# Reading a minibinder's interface with ThiS

The target is ThiS from Actinomycetota, a small sulfur carrier in thiamine biosynthesis.

Target sequence: MPVVRLHGPLRKLAGGGEHRLDGATVVDLLGALERARPAVAGWILDERGHVRRHLNVFVAGDYAEEDTPVADGDRVDVLQSISGGD

Starting minibinder, 91 residues: LRELIEIWKEAAKLNKEEAIPLFEKYLKKYQAMPESDTSTTMVLALRNGVKALKERKSFDFVMLGKDGVYYNFIVRADPNKEPKVELRIEQ

Predicted structure:
């Protein structure tokens, strides 16, 4: 199974930083995350089911689009655009 | 965020052959650090910047600073030109 790693505020909101979920693509996987963790519903996908543009998503360390295929064992990192900055 | 801004500003002055070693230097630094939100962010940004330069693919990574300003960390690819590092600031 792929593993979704949430960072920053999303980690707290979802009740954890790692979530093992099924999905063939980034958007499918993140949809599964929202269904499994209703507290983050609407924070990751918009009302049309697209990954919100202010999120940066990486598959196996590579910058990814919402339709990027995800393989078993892939690490998917989700970063908000908002940093904990200086 | 400040360090990433400084790295991208420096790289924007360089050609591809000079920018790659600069990114790789900082990538190694952050890869050696304990995993945190900051080190993960730096590693992902720098790794993908290097990949973009080598593979001639565009990359655009957006951060929002405490000042309410958006910082776009860009590698712009053109099929006919060398890839170019750019920092774009928006409000």
């Amino acid at each position: 199974m792929p593993v979704v790693r949430l960072h920053g505020p999303l980690r707290k909101l979802a009740g954890g930083g790692e979530h093992r979920l099924d999905g063939a693509t980034v958007v499918d996987l993140l949809g599964a995350l929202e269904r499994a963790r209703p507290a983050v519903a609407g924070w990751i996908l918009d009302e049309r089911g697209h990954v919100r543009r202010h999120l940066n998503v990486f598959v196996a360390g590579d910058y990814a689009e919402e339709d990027t295929p995800v393989a078993d064992g892939d690490r998917v990192d989700v970063l908000q655009s908002i940093s904990g900055g200086d | 965020l400040r360090e990433l801004i400084e790295i991208w500003k420096e790289a924007a002055k360089l050609n591809k052959e000079e920018a790659i070693p600069l990114f790789e230097k900082y990538l190694k630094k952050y890869q050696a650090m304990p995993e945190s939100d900051t080190s993960t962010t730096m590693v992902l940004a720098l790794r993908n910047g290097v990949k973009a330069l080598k593979e001639r693919k565009s990359f655009d990574f957006v951060m929002l600073g405490k000042d309410g300003v958006y910082y776009n960390f860009i590698v712009r690819a053109d099929p006919n030109k060398e890839p170019k590092v750019e920092l774009r600031i928006e409000q």

The site centres on target strand residues F58 and L79. Around them lie the target's basic R5 and R11, its G61–Y63 loop and its S81–D86 tail. The binder meets this surface mainly through helix 3 and strand 1.

All structures here are predicted, and every binding outcome is computed from them rather than measured. Each step mutates the template, meaning the best design so far. Residues belong to the binder unless marked as the target's.

## The charged rim and the target's tail

Step 1. Is E35→H, R47→W and L64→M an affinity-enhancing, affinity-reducing or neutral combination?

Prediction: Strongly affinity-reducing. In the template, loop residue E35 forms salt bridges with target R5 and R75, helix residue R47 pairs with target D62, and strand residue L64 rests against target I82. The variant cannot be placed reliably, so lost charge pairing is only a possible cause.

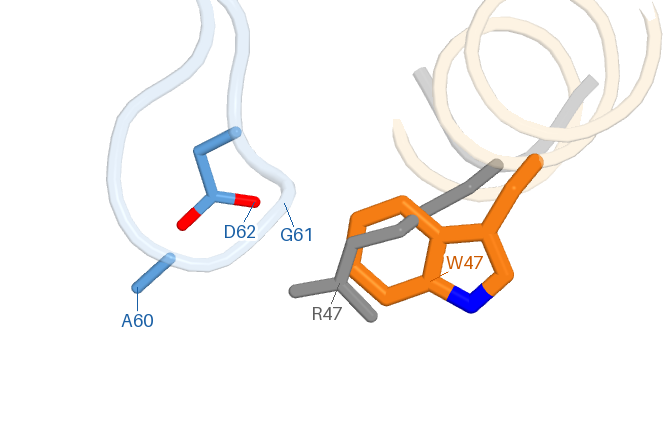
R47→W beside target G61 and D62, with the old side chain gray, the new one orange and target residues blue. Each close-up shows one of several predicted models, with close polar atoms joined by dashes; a bond that most other predictions lack is treated as absent in the text.

Step 2. How should K9→A, K28→A and G65→S rank against the template?

Prediction: About level, so the template stays. Positions 9 and 28, in helices 1 and 2, make no lasting target contact, and S65 on strand 1 only grazes target S83.

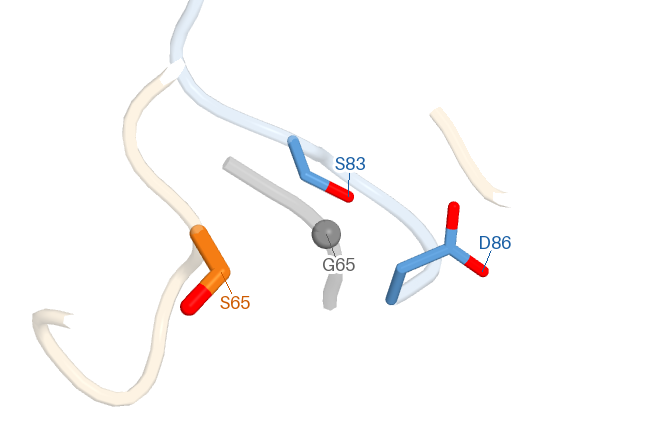
G65→S near target S83 and D86.

Step 3. Would K66→E, N80→S and K81→A compromise the binder's hold?

Prediction: Unlikely; the hold stays about the same, and the template is unchanged. Loop position 66 shifts from target D86 to target G84, while the other two loop positions stay off the interface.

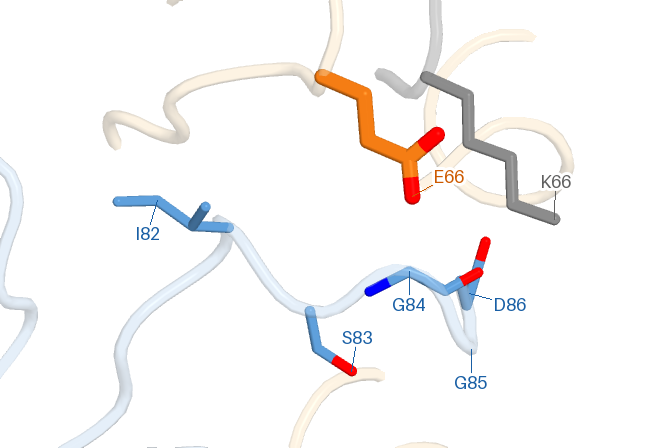
K66→E beside target residues I82 through D86.

## Strand 1, helix 3 and their neighbours

Step 4. Should you expect S58→N, D60→N and G65→S to boost binding?

Prediction: Yes, a boost is likely, and this becomes the template. Where D60 only brushes target Y63, N60 makes a backbone hydrogen bond to it. N58 makes no steady contact, and packing along the target's tail rearranges. Removing a negative charge near target D62 may help strand 1 settle, though no mutation is tested alone.

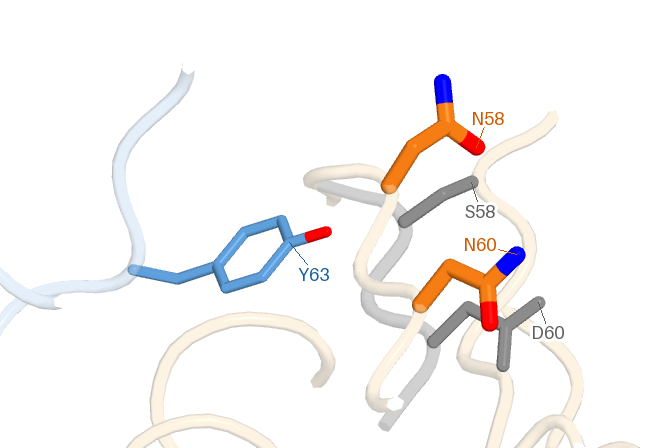
D60→N and S58→N with target Y63.

Step 5. Imagine the template with R2→H, E10→K and R47→N. How does its affinity compare?

Prediction: Higher, and all three carry forward. N47 gives up the arginine's hydrogen bond to target G61 and salt bridge to target D62, while positions 2 and 10 have no steady contact before or after. Elsewhere, L1, F61 and M63 gain packing on the target's tail, which may outweigh those losses.

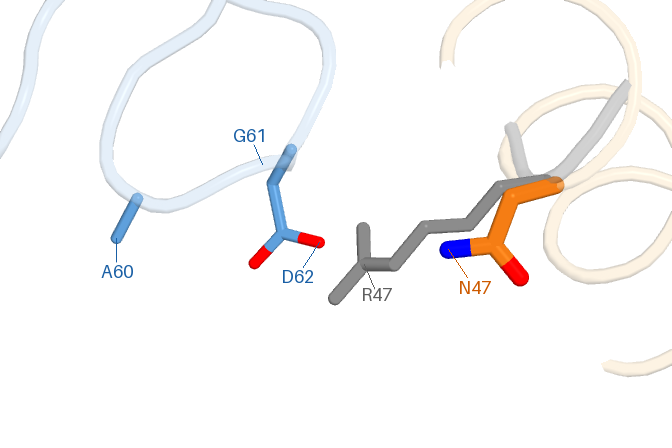
R47→N beside target G61 and D62.

Step 6. Can you order L44→R, L64→V and N72→E without worrying about losing binding?

Prediction: No, binding likely drops sharply. L44 on helix 3 normally nestles among target F58, G61, D77 and L79, and L64 lies against target H54. Forcing a charge into the largely nonpolar patch around position 44 is a plausible problem, but no dependable complex emerges to show it.

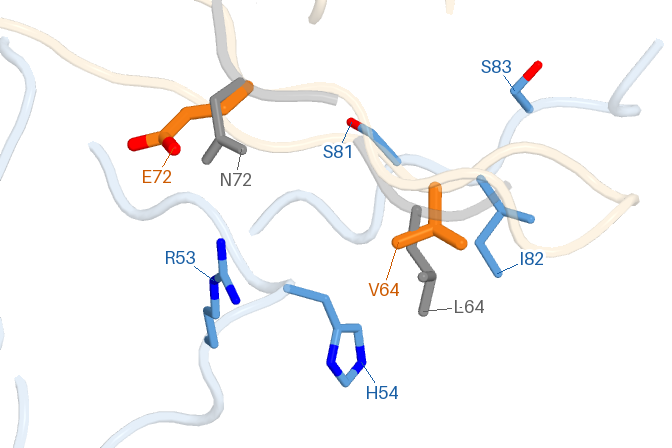
L64→V and N72→E laid onto the template's pose, near target R53, H54 and S81–S83.

Step 7. How would you classify N60→E, S65→G and K66→E: affinity-enhancing, affinity-reducing or neutral?

Prediction: Strongly affinity-reducing. Position 60 loses its backbone hydrogen bond to target Y63, and position 66 loses its own to target S83. K66→E is tolerated in step 3, which casts suspicion on the acid at 60, although the template and accompanying mutations differ.

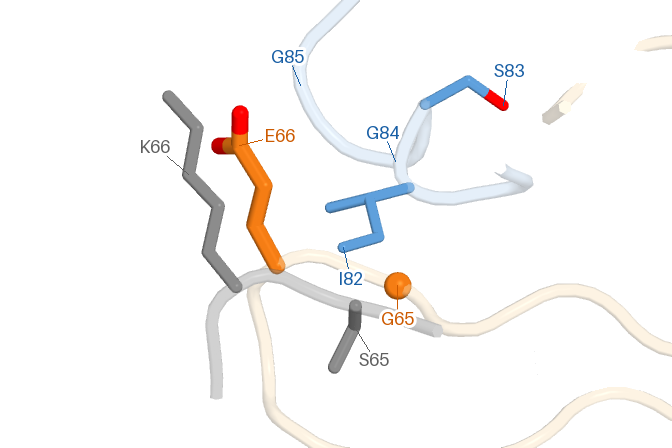
K66→E and S65→G beside target residues I82 through G85.

Step 8. Where does L44→M, K51→L and L64→M rank relative to the template?

Prediction: Far below it. Both interface leucines become more flexible methionines, and helix 3 loses the lysine that pairs with target D62. Shape, charge or both may matter, since the variant's placement is too uncertain to separate them.

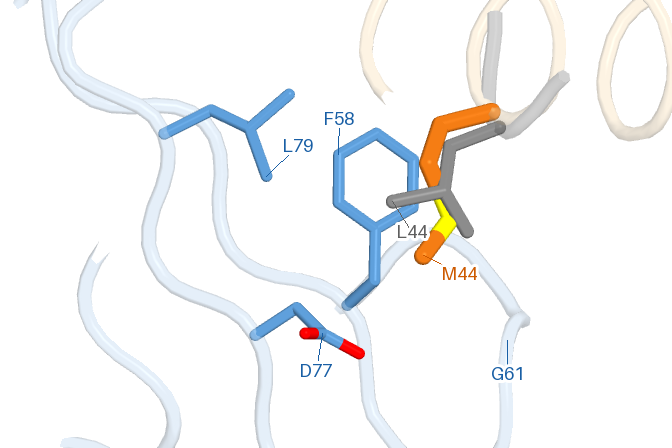
L44→M among target F58, G61, D77 and L79.

## Aromatic contacts and salt bridges

Step 9. Are Y70→N and E90→Y likely to loosen the binder's grip?

Prediction: No, the grip is roughly unchanged, and the template stays. Y70 on strand 2 stops packing against target R53 and H54, and E90 on strand 3 loses its salt bridge to target R53. These outer contacts appear dispensable.

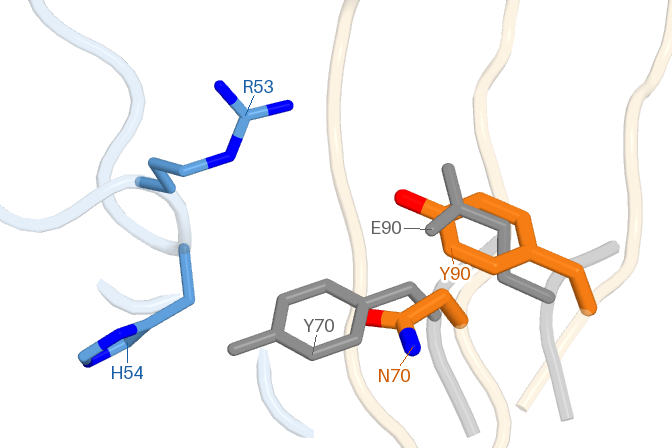
Y70→N and E90→Y near target R53 and H54.

Step 10. Should you expect F59→H to strengthen binding?

Prediction: No, expect a decline. Either ring on strand 1 lies against target Y63, so the contact survives. Histidine is smaller and more polar, and this lone mutation suggests that the tyrosine prefers a hydrophobic partner.

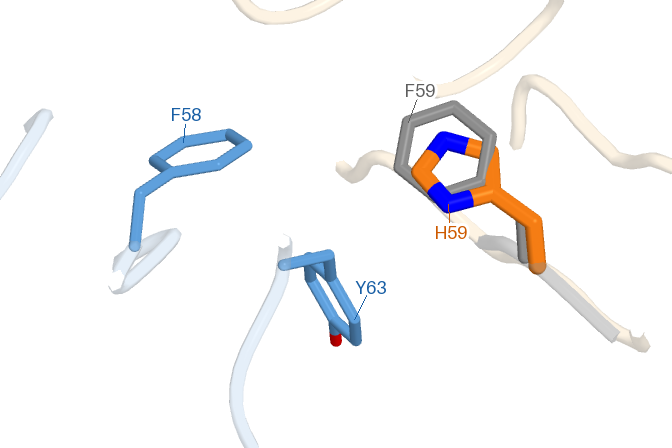
F59→H beside target F58 and Y63.

Step 11. Suppose a variant differs from the template only by E35→V and K51→E. How does its affinity compare?

Prediction: Much lower. The mutations remove the partners of target R5 and D62, and E51 would put one acid near another. Lost attraction and added repulsion are reasonable inferences, though the variant has no trustworthy bound structure.

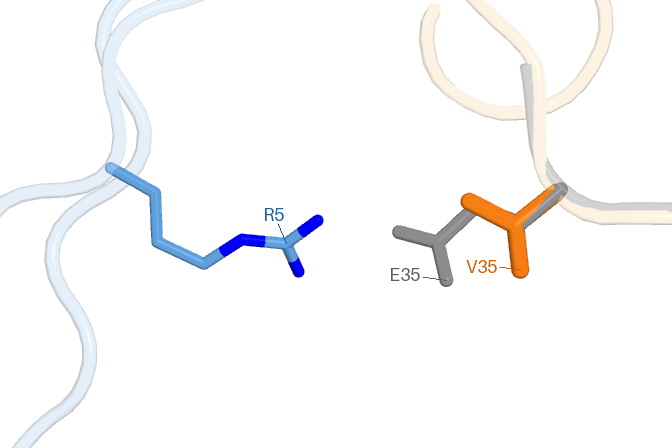
E35→V laid onto the template's pose, near target R5.

## Backbone pairing and the start of helix 3

Step 12. Is L64→R with N72→A safe to order if you want to keep binding?

Prediction: No, expect a large loss. R64 keeps the backbone hydrogen bond to target S81 and reaches target I82, but loses the bond to target S83 and the packing against target H54. N72 only skims target R53, so the leucine is probably the greater loss.

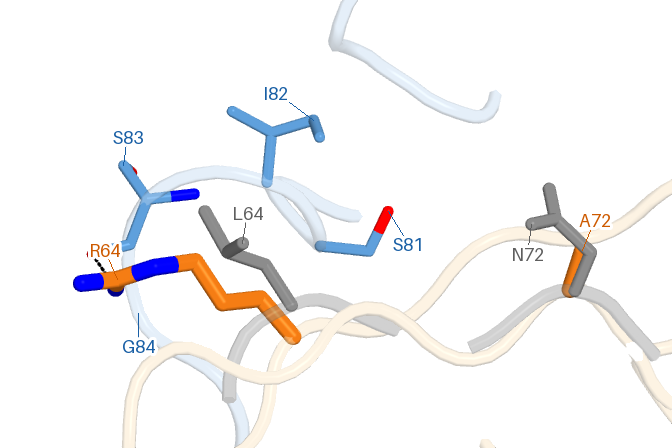
L64→R and N72→A near target S81–G84, with the old binder laid onto the new pose.

Step 13. Do E35→T, D37→P and T41→L together enhance affinity, reduce it or leave it alone?

Prediction: They reduce it. The salt bridges to target R5 and R11 disappear, as does D37's hydrogen bond to the backbone of target G8. L41 touches target L79 just as threonine does, apparently without making up for those polar contacts.

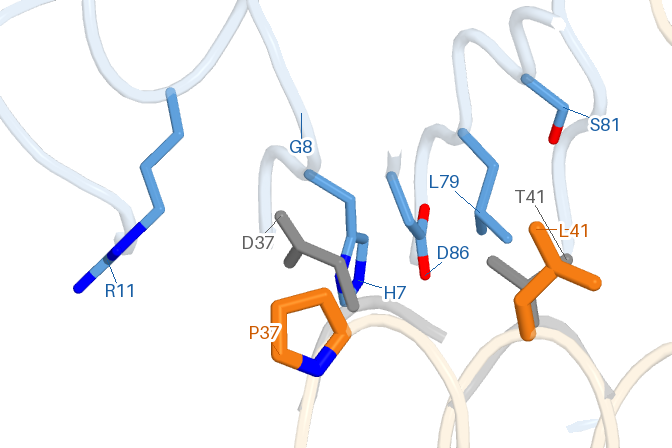
T41→L and D37→P with target H7, G8, R11 and L79.

Step 14. How should N60→W, V62→L and D67→Y be ranked against the template?

Prediction: Far below it. W60 loses the backbone hydrogen bond to target Y63, L62 keeps its bond to target N56, and Y67 makes no steady contact. F61 and M63 lose some packing on the target's tail, suggesting that extra bulk unsettles strand 1.

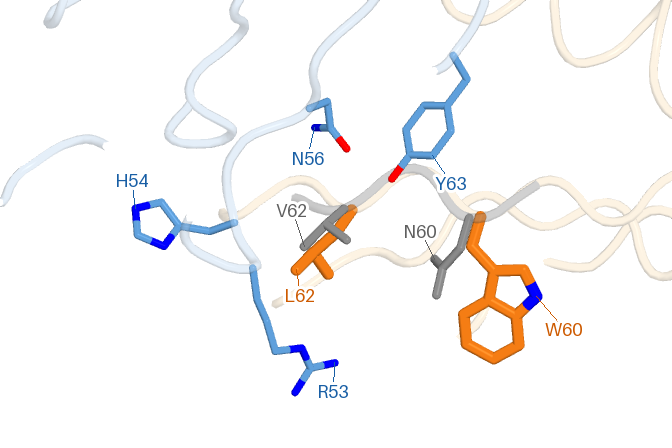
V62→L and N60→W near target H54, N56 and Y63.

## Strand 2 and the binder's N-terminus

Step 15. Would F73→L weaken the hold on the target?

Prediction: Unlikely; the hold probably tightens, and this becomes the template. Neither side chain at this strand 2 position steadily touches the target. Neighbouring N72 gains a hydrogen bond to target R53, and K66 reaches target G85, so the benefit is presumably indirect, perhaps through the binder's own packing.

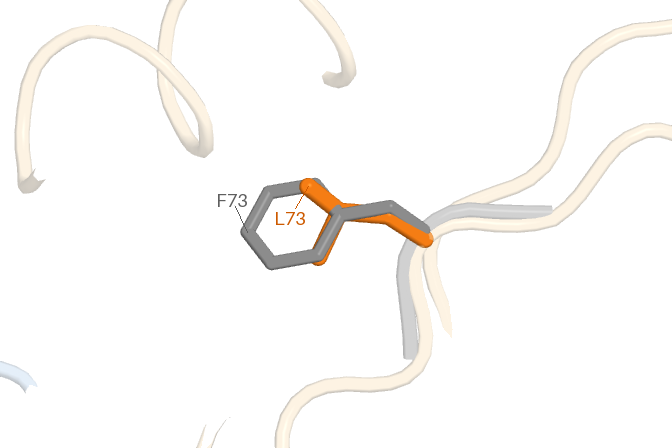
F73→L, with no target residue close enough to draw.

Step 16. Should you expect a boost in binding from L1→S and Y70→T?

Prediction: Yes, a boost is likely, and both are kept. The smaller polar residues give up L1's packing against target S81 and Y70's against target R53 and H54. The two contacts gained in step 15 also vanish, so the contacts do not explain this improvement.

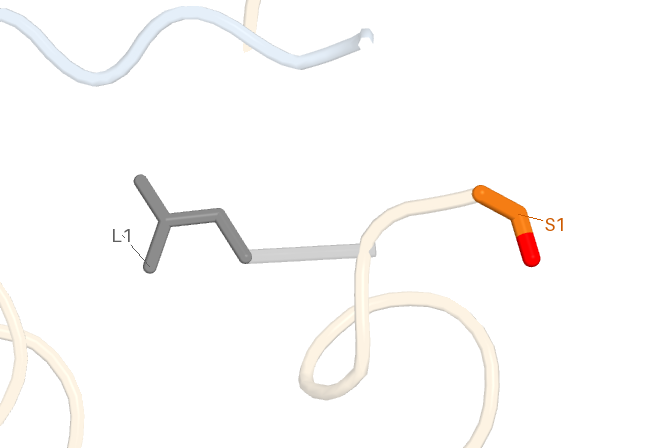
L1→S, with the old binder laid onto the new pose and no target residue close enough to draw.

## The whole interface

The best design comes from step 16 and carries L1→S, R2→H, E10→K, R47→N, S58→N, D60→N, G65→S, Y70→T and F73→L. Its interface is modelled with confidence, and its predicted binding is far better than the starting design's.

Final sequence: SHELIEIWKKAAKLNKEEAIPLFEKYLKKYQAMPESDTSTTMVLALNNGVKALKERKNFNFVMLSKDGVTYNLIVRADPNKEPKVELRIEQ

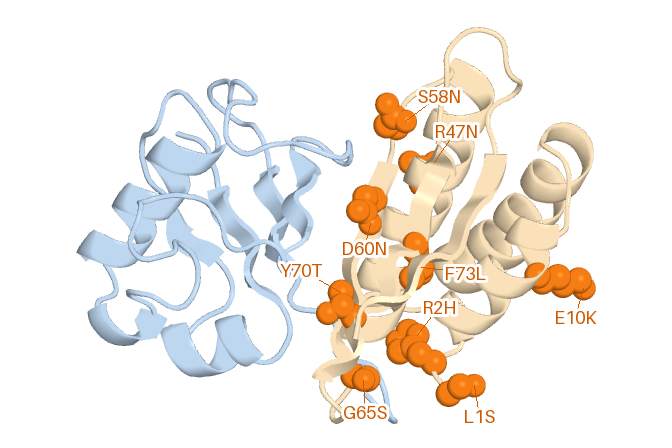
The final complex, with the target pale blue, the binder pale orange and side chains that differ from the start as orange spheres.

The predictions favor a hydrophobic centre: leucine at 44 against target F58 and L79, phenylalanine at 59 against target Y63, and leucine at 64 against target H54. Of these, only F59 is tested alone. F61 and N48 also pack centrally, with N48 hydrogen bonding to the target's loop backbone, but neither is varied.

Around that centre, they favor backbone hydrogen bonds from positions 60, 62 and 64, with a neutral asparagine at 60. They also favor acids at 35 and 37 facing target R5 and R11, and lysine at 51 facing target D62. The contacts of L1, R47 and Y70 appear expendable. The changes to avoid, mostly inferred from combined mutations, are charge at 44 or 64, histidine at 59, an acidic or bulky residue at 60, and removal of the charges at 35, 37 and 51.